Target, the C-terminal domain-containing chromosomal replication initiator protein DnaA from Pseudomonadota: MKEYIFKQYTENICTHLGIESSDLFVKSREAGVVEARQLLFYLCHDKRQMKFTEIKSYADKVGLVQDVSNIAHAVHSFKAKVDKDPDLLHIIQKLNKIEH
Starting binder, an 82-residue minibinder: SELSIREIQSIALSFFSIAGEIFERNPSEEAEELYERIKELVNELVELVDDADDDDEEAREEAMELLKQIYAVLIEIIRASQ

Folding the sequences together gives this model.
Amino acid sequence: MKEYIFKQYTENICTHLGIESSDLFVKSREAGVVEARQLLFYLCHDKRQMKFTEIKSYADKVGLVQDVSNIAHAVHSFKAKVDKDPDLLHIIQKLNKIEH
Amino acid sequence: SELSIREIQSIALSFFSIAGEIFERNPSEEAEELYERIKELVNELVELVDDADDDDEEAREEAMELLKQIYAVLIEIIRASQ
């Protein structure tokens, strides 16, 4: 269930941005890709109560390998952005729609 | 008045974010070693909190000890950036 949700969030984000999932999972410091990865981890943790270690395990499987501290930091940073930007909240609500 | 385990993690992640900003602006061999050390401590804290129940007082105390160490490394990073 959780891994399916991780994959669905990945697809929703990629569709929204007009990119391929492989673009999201390569090591890139491009600001749009970094922010998209933060959004993915934020949705998993904040909206679906996935532990950071669970998110790491799913990300590892798609080749996005990083320390759990980086995942936790990404969620922390993105949450601060959401608190200040109501347009981000609207995008989050749209992307949080997952088939049950 | 007493910090929850979740609040301790949030503070630690804020310290880690500050450390990253300082390191990015002031890279050096010393700064890199300190940054790797704070990252290791944050990894330990995040894993500890992931495994803990919200009311686990022993885990909360361990998290607080890690936070103190994280803060100490942050201070070293600030000193090294001058």

In bacteria, this domain of DnaA recognizes DNA at the replication origin. Every structure and every effect on binding described here is a computed prediction, not a measurement.

The target site is mostly helical, comprising F52, T53, V68, S69, N70, A72, H73 and H76, with K51 and D67 in adjoining loops. Two binder helices cover it in the starting model. On helix 1, L13, S14, F16 and S17 face the target's A72, S69 and two histidines. On helix 2, K39 pairs with D67, V42, N43, V46 and E47 lie along V68 and S69, and D50 meets K51, F52 and T53.

Step 1: S14A and S17D

Both mutations are on helix 1 of the starting design, the first current lead. S14 hydrogen-bonds to the target's H76, while S17 hydrogen-bonds to H73 and rests against it. The pair is expected to reduce affinity strongly, so the lead stays. In the model, A14 only grazes H76, whereas D17 keeps both of its predecessor's contacts. Loss of the hydrogen bond at 14 is a likely contributor.

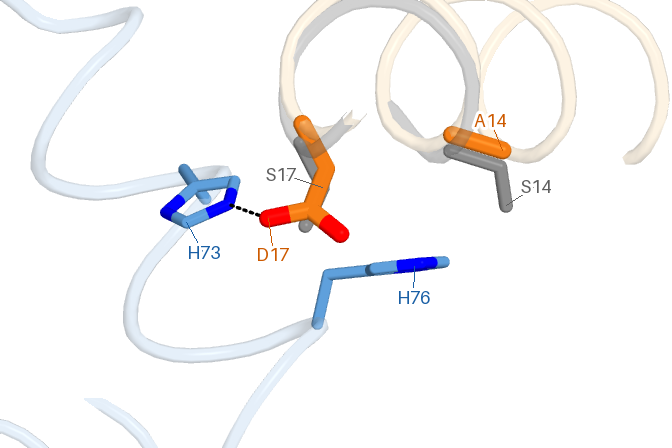
Close-up of S14A and S17D, with old side chains in gray, new ones in orange and the target's H73 and H76 in blue. Only one of the repeated predictions is pictured each time, with dashes for its possible hydrogen bonds; the text follows the consensus of the predictions, so the two can differ.

Step 2: L13K and F16Y

L13 sits against the target's A72 and H76, and F16 against S69 and H73. A large reduction in affinity is expected from replacing both, and the lead is kept. No dependable placement emerges for the variant, so its contacts cannot be read. Lysine's charge probably suits the space beside A72 poorly; the effect of the tyrosine cannot be separated.

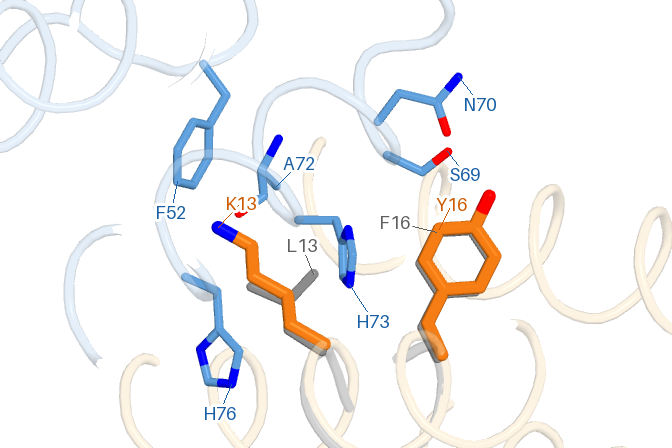
Close-up of L13K and F16Y laid onto the earlier design's pose, with the target's F52, S69, N70, A72, H73 and H76.

Step 3: S17L and V42T

S17 holds H73 through a hydrogen bond and direct packing; V42, on helix 2, packs against S69. Together these mutations are expected to reduce affinity strongly, leaving the lead unchanged. L17 reaches H73 and S77 of the target, and T42 still covers S69. More contact at 17 therefore brings no predicted gain, perhaps because leucine is too bulky there.

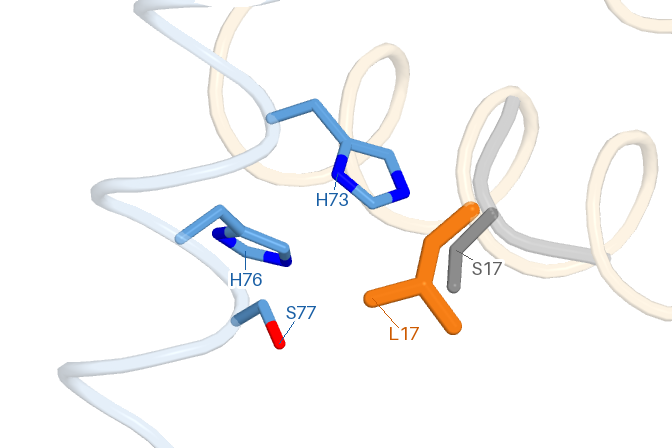
Close-up of S17L, with the target's H73, H76 and S77.

Step 4: S14E and F16E

This step places two acids on helix 1, replacing the serine bonded to H76 and the phenylalanine packed on S69 and H73. Affinity is expected to fall sharply, and the lead is retained. The predicted pose is too uncertain to assign contacts. Exchanging an aromatic ring for a negative charge at 16 is a plausible cause, though S14E may contribute.

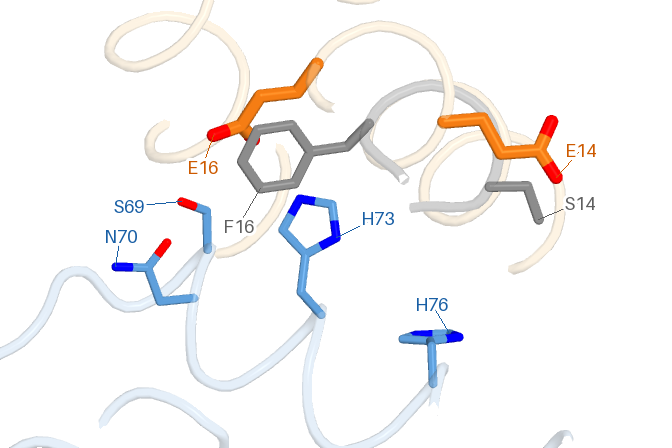
Close-up of S14E and F16E, with the target's S69, N70, H73 and H76.

Step 5: Q9D and N43S

Q9, on helix 1, makes slight contact with the target's F52. N43, on helix 2, packs on D67, V68 and S69 and hydrogen-bonds to S69, both to its side chain and to its backbone. The double mutant is expected to reduce affinity, so it is not carried forward. S43 keeps both hydrogen bonds but not the packing, and K39 now packs on D67. D9 remains near F52, where its charge may be unwelcome.

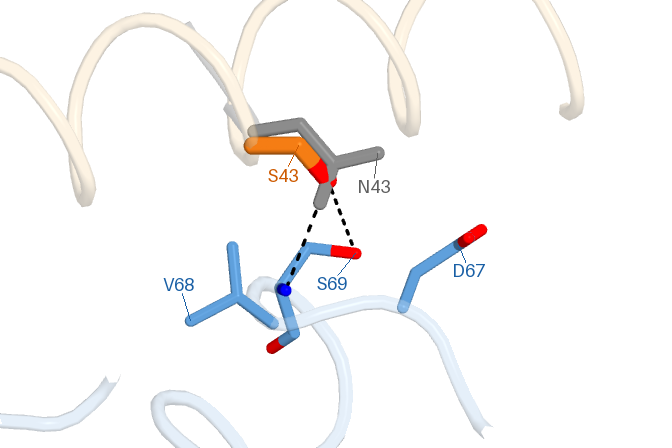
Close-up of N43S, with the target's D67, V68 and S69.

Step 6: N43A and I77A

N43 has the packing and hydrogen bonds described in step 5, while I77, on helix 3, has no steady contact with the target. This combination is expected to enhance affinity, and it becomes the current lead. A43 touches V68 and S69 only lightly, and A77 remains clear of the target. The contacts do not explain the gain. Alanine may simply avoid the cost of burying a polar side chain at 43, but a contribution from I77A cannot be excluded.

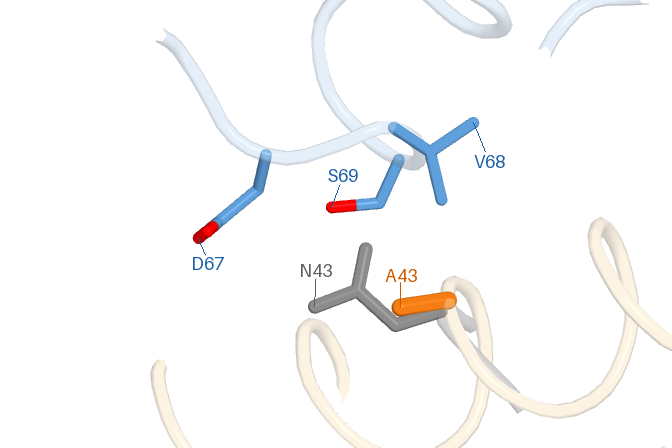
Close-up of N43A, with the target's D67, V68 and S69.

Step 7: Q9F and V46L

In the new lead, Q9 still lies at the edge of F52, and V46 fills the space between the target's F52, V68 and A72. Enlarging both side chains is expected to reduce affinity by a wide margin; the lead stands. The model gives no trustworthy pose. Excess bulk is the likeliest problem, although the two positions cannot be told apart.

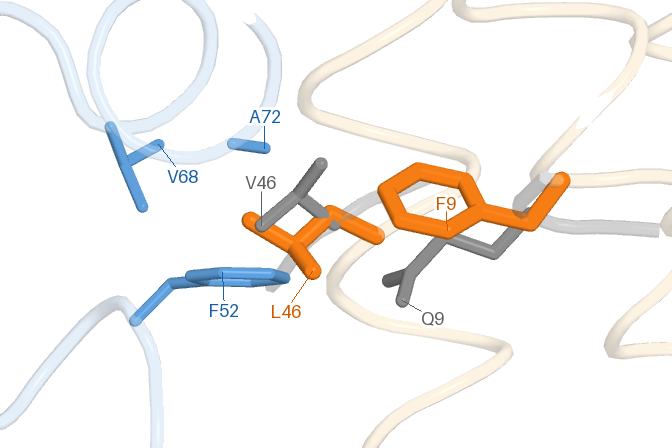
Close-up of Q9F and V46L, with the target's F52, V68 and A72.

Step 8: S17N and V42S

S17 hydrogen-bonds to H73, and V42 packs on S69. With both changed, affinity is expected to decline, and the lead is unchanged. N17 keeps the hydrogen bond and adds packing on H73, but S42 has only marginal contact with S69. Serine is smaller and more polar than valine, which may account for part of the loss.

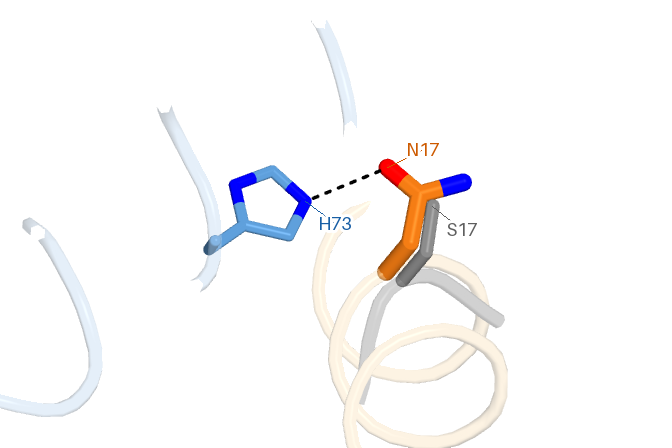
Close-up of S17N, with the target's H73.

Step 9: S14F and V46F

Here phenylalanine replaces both the serine bonded to H76 and the valine set among F52, V68 and A72. The expected result is a severe reduction in affinity, so the lead remains. Where the side chains settle is unclear from the prediction. Phenylalanine cannot replace serine's hydrogen bond and is much larger than either original residue, so either site could be responsible.

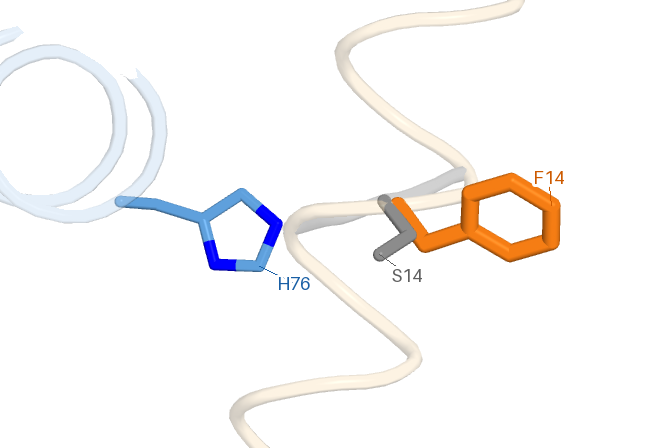
Close-up of S14F laid onto the earlier design's pose, with the target's H76.

Step 10: S10I and E47M

S10 brushes H76 from helix 1, and E47 packs on V68 from helix 2. Affinity is expected to stay about the same with both replaced, and the lead is kept. I10 still only skims H76, and M47 lies loosely against T53 and V68. Neither position seems to depend on its original polar group, though opposing small effects could be hidden.

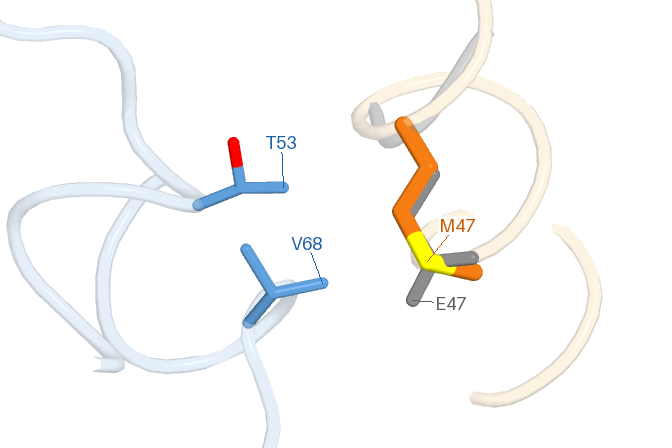
Close-up of E47M, with the target's T53 and V68.

Step 11: S10N and L13W

S10 has its slight contact with H76, and L13 packs on A72 and H76. The pair is expected to reduce affinity drastically; the lead does not change. The variant's position on the target is not reliably predicted. Tryptophan is far larger than leucine and may not fit beside A72, but S10N is not tested alone.

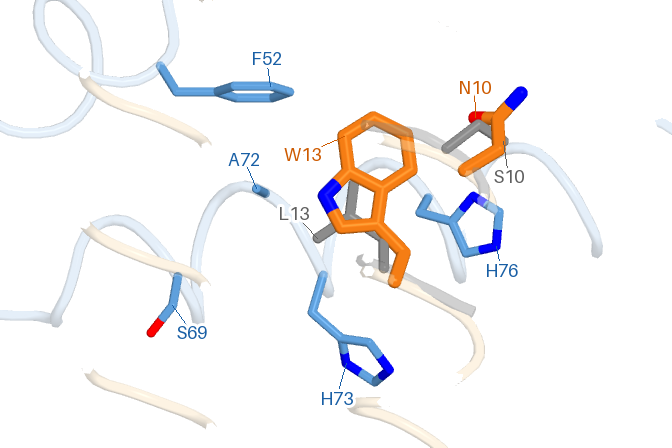
Close-up of S10N and L13W, with the target's F52, S69, A72, H73 and H76.

Step 12: K39Q and D50L

K39 forms a salt bridge with D67. D50 packs on K51, F52 and T53, its side chain hydrogen-bonds to T53 and to the backbone of F52 and T53, and its own backbone bonds to K51. Losing both original residues is expected to reduce affinity greatly, so the lead persists. No clear binding pose is predicted. Glutamine has no charge to pair with D67, and leucine cannot form D50's side-chain hydrogen bonds; either loss could matter.

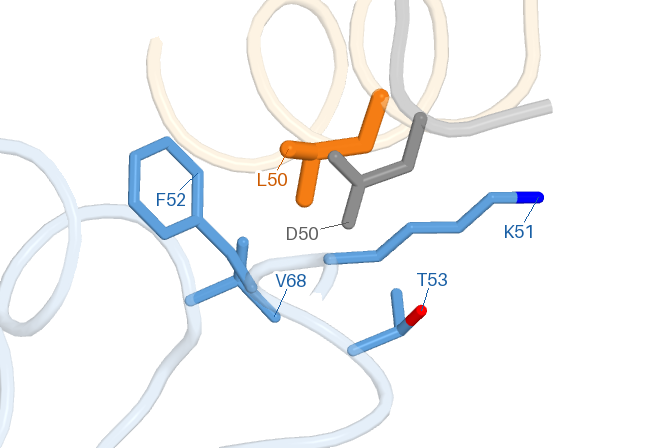
Close-up of D50L, with the target's K51, F52, T53 and V68.

Step 13: L13F and S14I

L13 packs on A72 and H76, next to S14 with its hydrogen bond to H76. Affinity is expected to drop heavily, and the mutations are set aside. F13 covers A72, H73 and H76, and K39 gains packing on D67, yet I14 has no lasting contact. Isoleucine's inability to hydrogen-bond to H76 is a reasonable explanation, with L13F a possible partner in the loss.

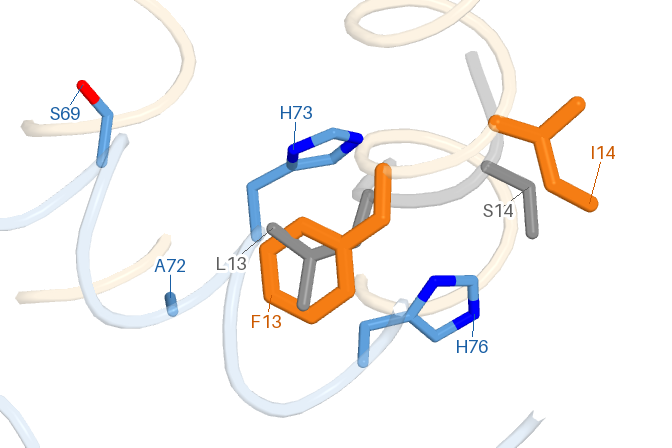
Close-up of L13F and S14I, with the target's S69, A72, H73 and H76.

Step 14: Q9L and S17G

Q9 lies at the margin of F52, and S17 hydrogen-bonds to H73. Swapping both is expected to enhance affinity, and the double mutant becomes the current lead. L9 still grazes F52, and G17 barely reaches H73. Elsewhere, L13 now packs on H73 and K39 on D67, while D50 loses its backbone bond to K51 and its packing on T53. Removing the side chain at 17 may give L13 room against H73, though Q9L could share the credit.

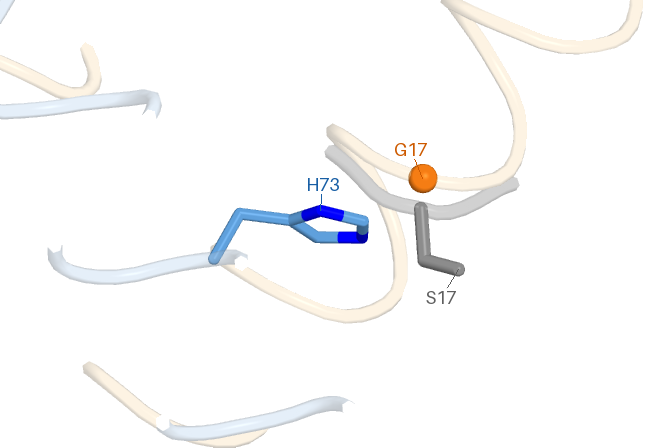
Close-up of S17G, with the target's H73.

Step 15: V46A and D51A

V46 packs on F52, V68 and A72, and the binder's D51 forms a salt bridge with the target's K51. The two alanines are expected to reduce affinity, so the lead holds. A46 retains only F52, and A51 touches nothing steadily. L9 gains packing on F52 and E47 on T53, but K39 loses its packing on D67, and the backbones of K39 and A43 lose their hydrogen bonds to S69. Alanine is probably too small to fill valine's place.

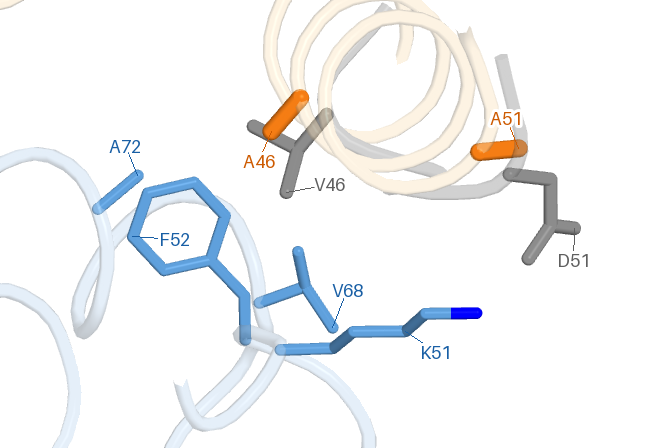
Close-up of V46A and D51A, with the target's K51, F52, V68 and A72.

Step 16: F16L and G17L

F16 packs on S69 and H73, beside G17, which hardly meets H73. Leucine at both positions is expected to reduce affinity strongly, and the lead is retained. L16 and L17 both pack on H73, but contact with S69 at 16 disappears, as do L13's packing on H73 and both K39 contacts with D67. D50 regains its backbone bond to K51 and packing on T53. Added bulk at 17 may disturb the fit, alongside the loss of the aromatic ring.

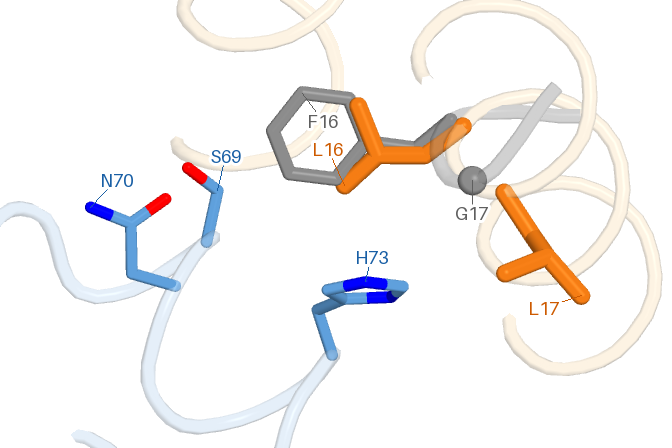
Close-up of F16L and G17L, with the target's S69, N70 and H73.

Step 17: F16P and E24D

F16 again packs on S69 and H73; E24, further along helix 1, has no steady target contact. This pair is expected to reduce affinity severely, leaving the lead in place. P16 touches nothing on the target, S14 loses its bond to H76, and K39 loses D67, although V46 gains S69. Proline commonly disrupts helices, which could explain the wide losses.

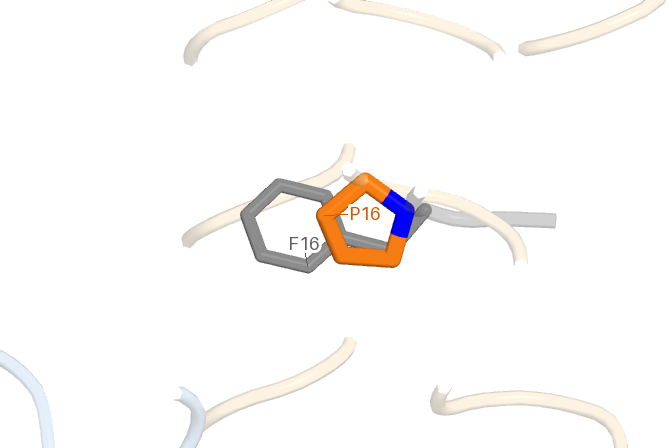
Close-up of F16P, with the old binder laid onto the new pose and no target residue close enough to be drawn.

Final design

The overall best is the lead from step 14, which carries N43A, I77A, Q9L and S17G and is expected to enhance affinity relative to the start: SELSIREILSIALSFFGIAGEIFERNPSEEAEELYERIKELVAELVELVDDADDDDEEAREEAMELLKQIYAVLIEAIRASQ

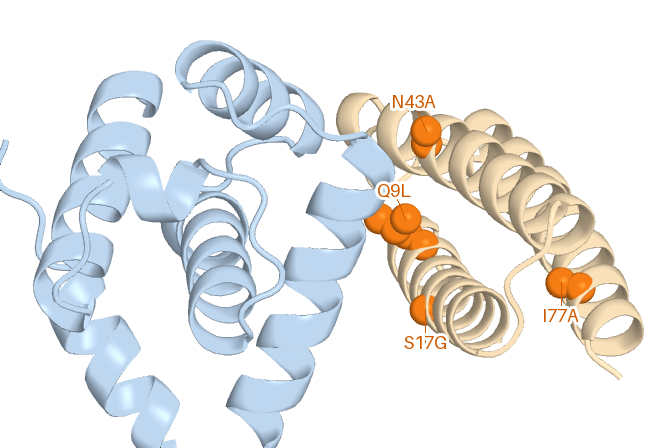
The whole final complex, with the target in pale blue, the binder in pale orange and the side chains that differ from the start as orange spheres.

What this target wants from a binder

The predictions favor a greasy, closely fitted center with polar anchors around it. On helix 1, they favor leucine at 13 against A72 and the histidines, and phenylalanine at 16 against S69 and H73. Every replacement tried at either position accompanies a large predicted loss, always with a second mutation. Serine at 14 suits H76, since no substitute tried there does well. At 17, glycine appears in the best design, while larger residues do not help even when they touch H73 more.

On helix 2, valine is favored at 46, where both larger and smaller residues accompany losses, and at 42, where more polar ones do. Alanine at 43 looks better than asparagine or serine, despite making fewer contacts. Lysine at 39 offers a charge to D67, and aspartate at 50 offers hydrogen bonds to F52 and T53; they are changed only together, so their separate worth is unknown. Aspartate at 51 can pair with the target's K51, but its value is likewise not isolated. Positions 10 and 47 seem more forgiving. What to avoid is charge in the greasy center, oversized side chains at 13 and 46, and proline within helix 1. A higher number of contacts alone is a poor guide.